Scientist: A glutamate on one strand of our target, a DUF1036 domain-containing protein from Anaerobiospirillum, meets both ends of a 66-residue minibinder.

The target is MSKKSITAALALGVASLSFNAQALVLDCKNVAQVPIAVAVSYLDYDGKTWLVEGWYNFEPGEHAKIDLDSTNNIFYIYGEFQEGSEVSGGNGSLNLPIYYRTFKYVQGQNALQADKNVNFVRGVASNGVAEIAFGPLQSEAPQPPQGQPAPQAPRQ

The starting binder is MSDSLFSDLDDDDSYLSSEEIIARIEEIKRTAKIIKEDGDLTYYLDKDKNKYLANKNGSVMYEGKA

Modelled complex:
Amino acid sequence: MSKKSITAALALGVASLSFNAQALVLDCKNVAQVPIAVAVSYLDYDGKTWLVEGWYNFEPGEHAKIDLDSTNNIFYIYGEFQEGSEVSGGNGSLNLPIYYRTFKYVQGQNALQADKNVNFVRGVASNGVAEIAFGPLQSEAPQPPQGQPAPQAPRQ
Amino acid sequence: MSDSLFSDLDDDDSYLSSEEIIARIEEIKRTAKIIKEDGDLTYYLDKDKNKYLANKNGSVMYEGKA
Repeated sequence: MSKKSITAALALGVASLSFNAQALVLDCKNVAQVPIAVAVSYLDYDGKTWLVEGWYNFEPGEHAKIDLDSTNNIFYIYGEFQEGSEVSGGNGSLNLPIYYRTFKYVQGQNALQADKNVNFVRGVASNGVAEIAFGPLQSEAPQPPQGQPAPQAPRQ
Repeated sequence: MSDSLFSDLDDDDSYLSSEEIIARIEEIKRTAKIIKEDGDLTYYLDKDKNKYLANKNGSVMYEGKA
């Protein structure tokens, strides 16, 4: 039945692209000078399943889009900069387990012991797009008692 | 769009540099009205009805028009 597979592959290639018209896009830029790892939670296309996944990594200055398979404008986001600072939620935020490895799980159904429980920020996209700048970090403030070598960061 | 954290002109690919985005964020914090605070989160509304959410470490999300 080679013919129906070929036809499906061609049509599928085009049709598969057409149906994320309302896909949730997180348009992100890391404006800090330290890498950040980002975890997200979003409502799957089934309209019932909240997924949680990590990690999306952004180097300093990196601008990239995360395409999520969701038609819902509500999402949750957590970020952890390499130096330990967090992009985390406030009071009443969604507290979820994360793992220091690649992970993806259904909210409420993970059996693994969390490496950390963190507060995700509740985000709201506009027409399926959220623009998010990470940082800058306050470590760019004047240094504490300095007597000595400032860290040298290679710039550009 | 003209209603954007990353580009005020919103043409094609004229995204702001990191330094320009930082400056825009500081301008938003200086001029927009705080409409809600929730722990380490602060919600802003600017004069053009754009909504922003800021985390205590400076990270900012554009939430669209009110």

Colleague: That is target E131, which hydrogen-bonds to the binder's N-terminal loop and fourth strand. Every structure and outcome here is computed by comparing predicted interfaces, and none is measured.

Scientist: Are binder mutations D38I and M61H tolerated together?

Colleague: No, predicted affinity falls sharply, and no reliable complex emerges. In the parent, D38 on strand 1 hydrogen-bonds to the backbone of target N91, while M61 on strand 4 rests against target F75, G123 and I132. Isoleucine cannot make that bond and histidine brings polarity to a greasy patch, so either could be responsible.

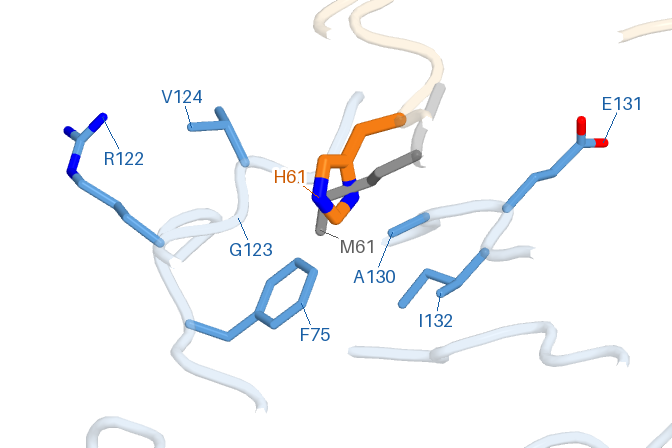
M61H near target F75, G123 and I132, with the old side chain gray, the new one orange and target residues blue. The close-ups each come from a single predicted structure, whose polar contacts are dashed; the text goes by what most predictions agree on, which may be fewer bonds.

Scientist: Does the E63A candidate bind more or less avidly than the parent?

Colleague: Less avidly, by prediction. On strand 4, E63 only grazes target R122, V124 and S126, and alanine makes no lasting contact. Attraction to R122 may have helped, but the contacts explain little.

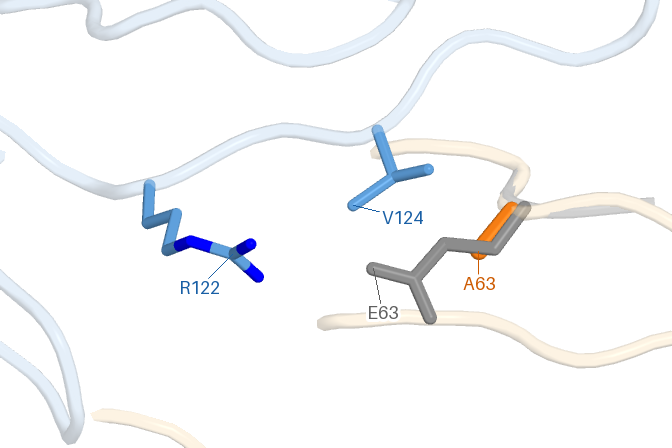
E63A beside target R122 and V124.

Scientist: Is D3S with F6L deleterious?

Colleague: No, the pair is predicted to be advantageous, and this candidate becomes the parent. In the N-terminal loop, S3 hydrogen-bonds to target E131, where D3 had no stable partner, while S4 loses its bond. L6 keeps phenylalanine's contacts with target D27, H63 and E131, gives up K29, I132 and A133, and adds C28 and a backbone bond to E131. Binder L5 now reaches target I132. The loop seems better seated, though neither mutation alone can be credited.

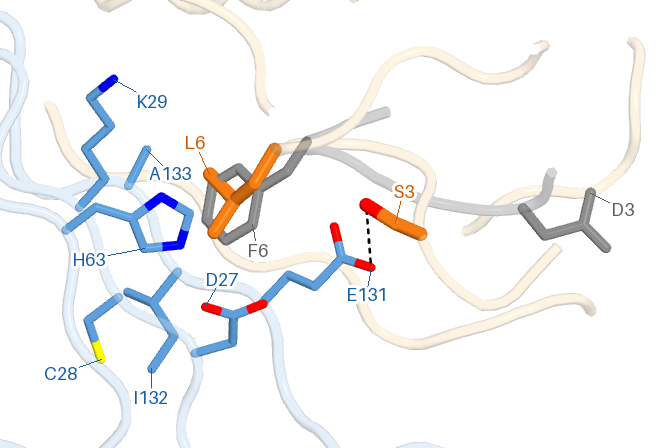
D3S and F6L near target D27, C28, H63 and E131.

Scientist: Are E19W and E63F tolerated?

Colleague: No, much of the predicted affinity is lost, and the binder's placement becomes uncertain. E19, on helix 1, forms a salt bridge with R155 in the target's tail, which tryptophan cannot do. E63 only brushes target V124. Their effects cannot be separated.

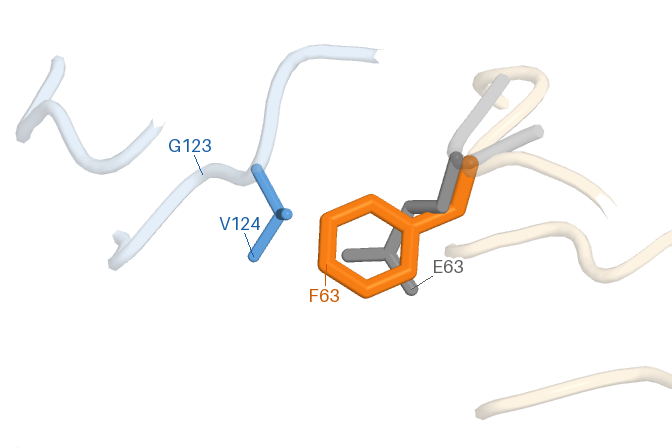
E63F, overlaid on the parent's pose, beside target G123 and V124.

Scientist: Does E26R bind more or less avidly?

Colleague: Far less avidly in the model, with no dependable binding position. This helix 1 glutamate has no persistent target contact, so the interface offers no explanation. Reversing its charge might disturb the binder itself.

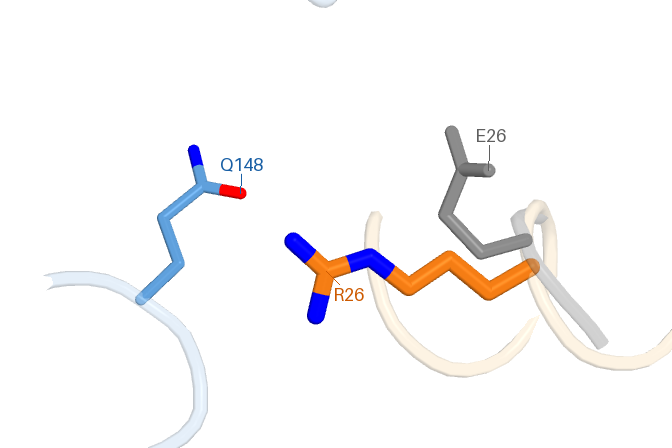
E26R, overlaid on the parent's pose, with target Q148.

Scientist: Is L6A deleterious?

Colleague: Yes, severely so by prediction. Leucine spans target D27, C28, H63 and E131, whereas alanine just skims H63. Neighbouring L5 also loses its packing against target E131 and I132, suggesting that L6 holds the loop in place.

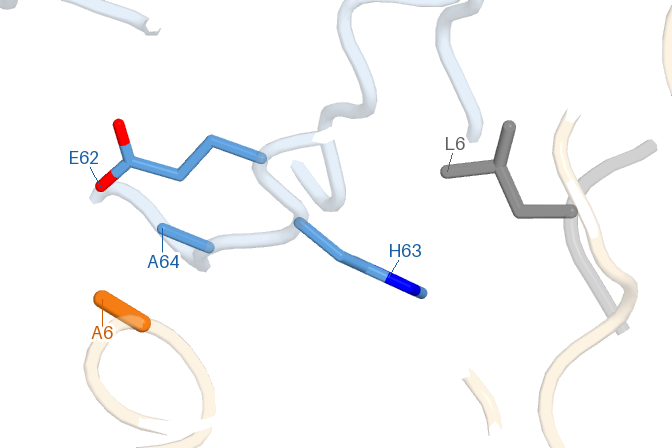
L6A near target E62, H63 and A64, with the parent overlaid on the new pose.

Scientist: Are L16F and E19L tolerated?

Colleague: No, modelled affinity drops steeply, without a trustworthy complex. Loop residue L16 bonds to target K29 through its backbone, which a bulkier ring might displace. E19L again removes the charge that pairs with target R155, but its share of the loss is unknown.

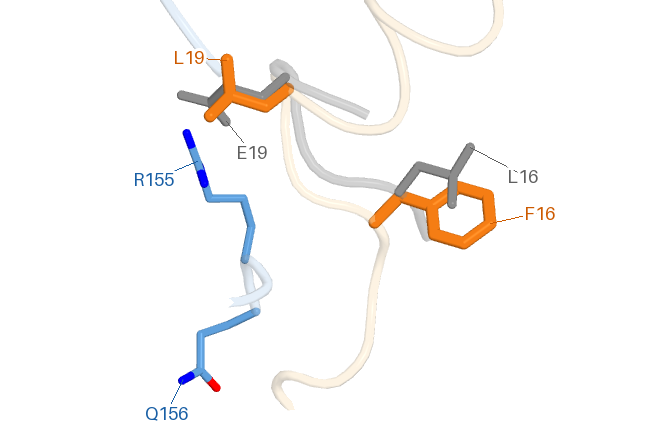
L16F and E19L, overlaid on the parent's pose, with target R155 and Q156.

Scientist: Does L5H bind more or less avidly?

Colleague: Much less avidly, the prediction says. Histidine still touches target E131 but loses leucine's backbone bond to it and the contact with I132. Binder L6 also leaves target D27 and C28, so the two leucines appear to support each other.

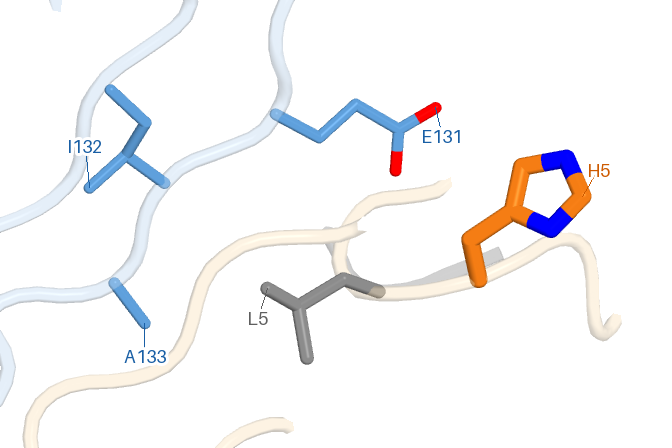
L5H beside target E131, I132 and A133.

Scientist: Is L6R deleterious?

Colleague: Yes, the computed loss is large. Arginine forms a salt bridge with target D27 and still touches E131, but gives up C28, H63 and the backbone bond. Despite the acidic neighbours, a charge pair apparently cannot replace nonpolar packing here.

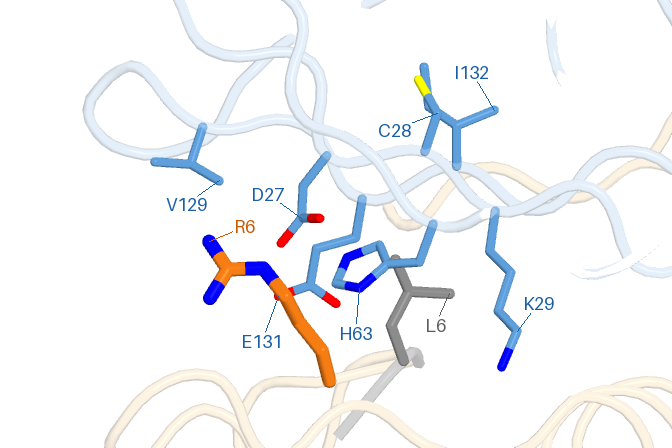
L6R among target D27, C28, H63 and E131.

Scientist: Is M61I tolerated?

Colleague: Yes, with predicted affinity about unchanged, so the parent keeps methionine. The shorter, branched isoleucine retains target I132 but loses F75 and G123. A hydrophobic contact with I132 may be enough.

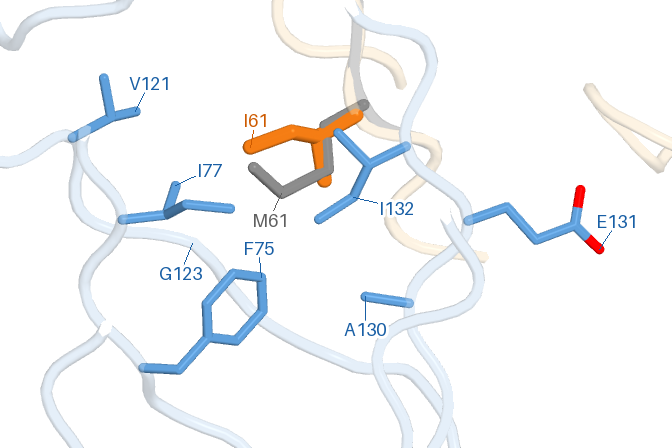
M61I near target F75, G123 and I132.

Scientist: Does I25M bind more or less avidly?

Colleague: Less avidly, as modelled. From helix 1, isoleucine lightly touches target A133, G135 and P136, while methionine settles against A133. That firmer contact does not account for the loss; perhaps isoleucine fits the binder's own fold better.

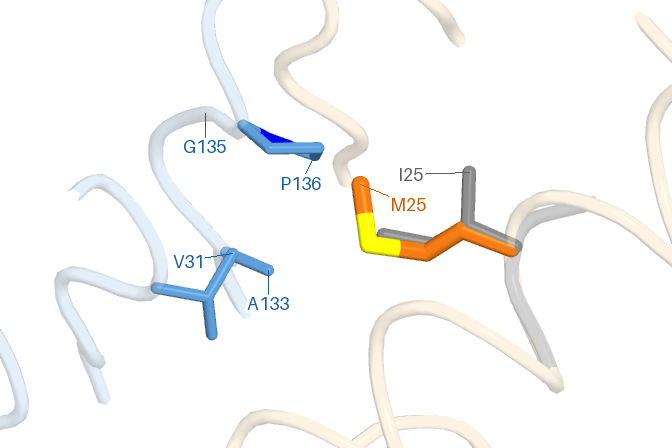
I25M near target A133, G135 and P136.

Scientist: Is I21D with V60R deleterious?

Colleague: Yes, strongly in the prediction, which finds no convincing arrangement. I21 on helix 1 lies against target K29 and V31, and V60 on strand 4 pairs backbone to backbone with target A133. Both nonpolar residues become charged, and either change could unsettle the interface.

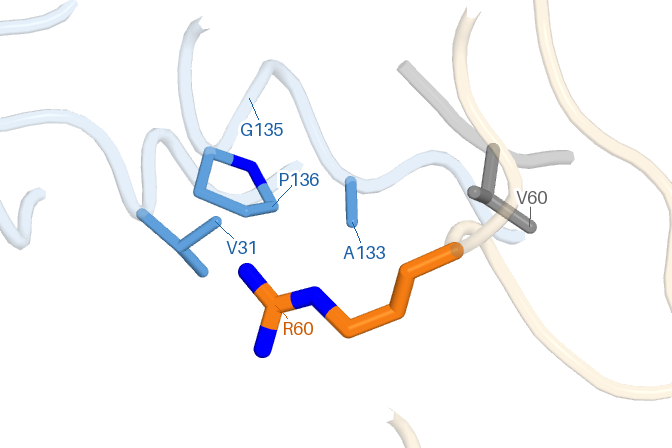
V60R, overlaid on the parent's pose, near target V31, A133 and P136.

Scientist: Is L6H tolerated?

Colleague: No, expected affinity falls a long way. Histidine touches and hydrogen-bonds to target E131 but loses D27, C28 and H63. As with arginine, a polar bond seems a poor trade for leucine's broad contact.

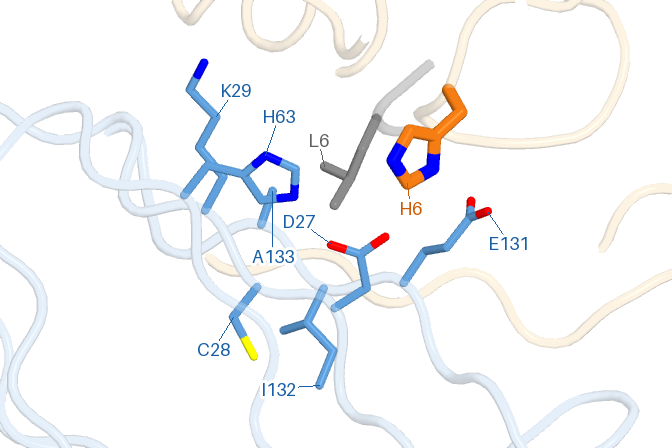
L6H among target D27, C28, H63 and E131.

Scientist: Does L5P with V60E bind more or less avidly?

Colleague: Far less avidly by prediction, and the docking is unresolved. L5 and V60 make backbone bonds to target E131 and A133, respectively. Proline lacks an amide hydrogen and restricts the loop, while glutamate replaces a good strand former with a charge. Either may matter.

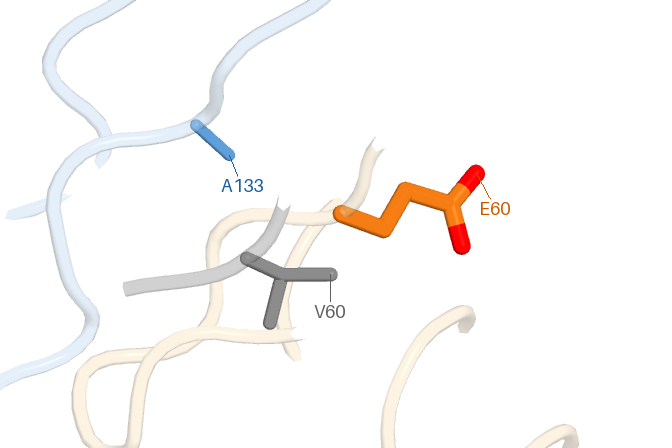
V60E, overlaid on the parent's pose, beside target A133.

Scientist: Is L6G with I22L deleterious?

Colleague: Yes, the predicted penalty is heavy, with no well-defined complex. Glycine removes the side chain covering target D27, C28 and H63, and I22L reshapes a helix contact with target V31 and P136. Given L6A, glycine could suffice, but I22L is never assessed alone.

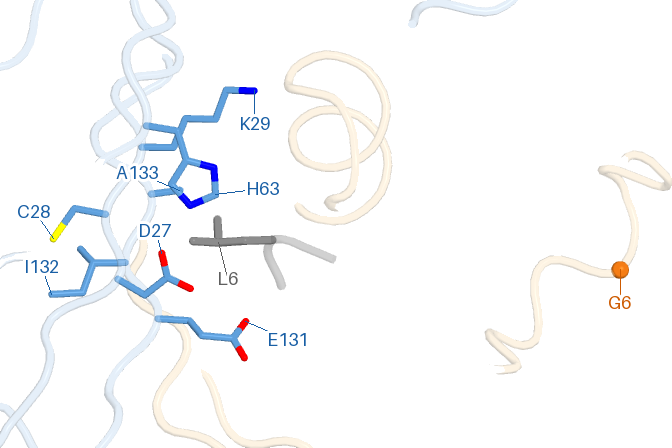
L6G, overlaid on the parent's pose, near target D27, C28, H63 and E131.

Scientist: Is N55H tolerated?

Colleague: Yes, and predicted affinity even improves, so the mutation is kept. On strand 3, histidine preserves asparagine's hydrogen bond to the backbone of target S88 and also leans on V87. Binder N57 gains contact with target L137, while binder L41 and S59 lose target V121 and V87, respectively. The ring probably helps by supplying both a polar bond and a packing surface.

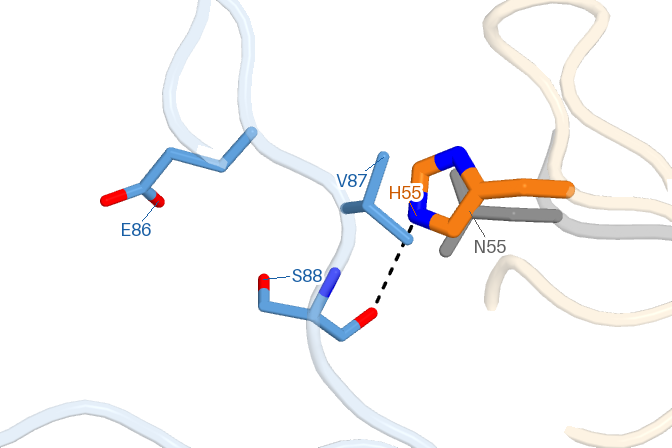
N55H beside target E86, V87 and S88.

Scientist: Which design comes out best?

Colleague: The one carrying D3S, F6L and N55H, predicted to bind far better than the start, with a confidently modelled interface.

Its sequence is MSSSLLSDLDDDDSYLSSEEIIARIEEIKRTAKIIKEDGDLTYYLDKDKNKYLAHKNGSVMYEGKA

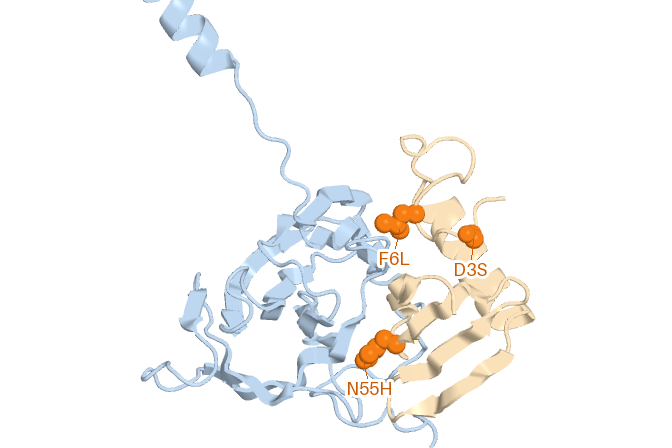
The final complex, with the target pale blue, the binder pale orange and the side chains that differ from the start as orange spheres.

Scientist: So what does this target want from a binder?

Colleague: The predictions favor leucines at binder positions 5 and 6, bonding through the backbone to target E131 and covering I132, D27, C28 and H63. They favor histidine at 55, against target V87 and S88, and accept methionine or isoleucine at 61, against target I132. The best model also pairs strand 4 with target E131, A133 and G135, sets binder I21 and I22 against target V31, and bonds binder D38 to target N91, though these roles are not isolated.

The predictions disfavor small, polar or charged side chains at binder position 6 and histidine at 5. They also favor keeping I25, E26 and E63, despite their scant contact with the target.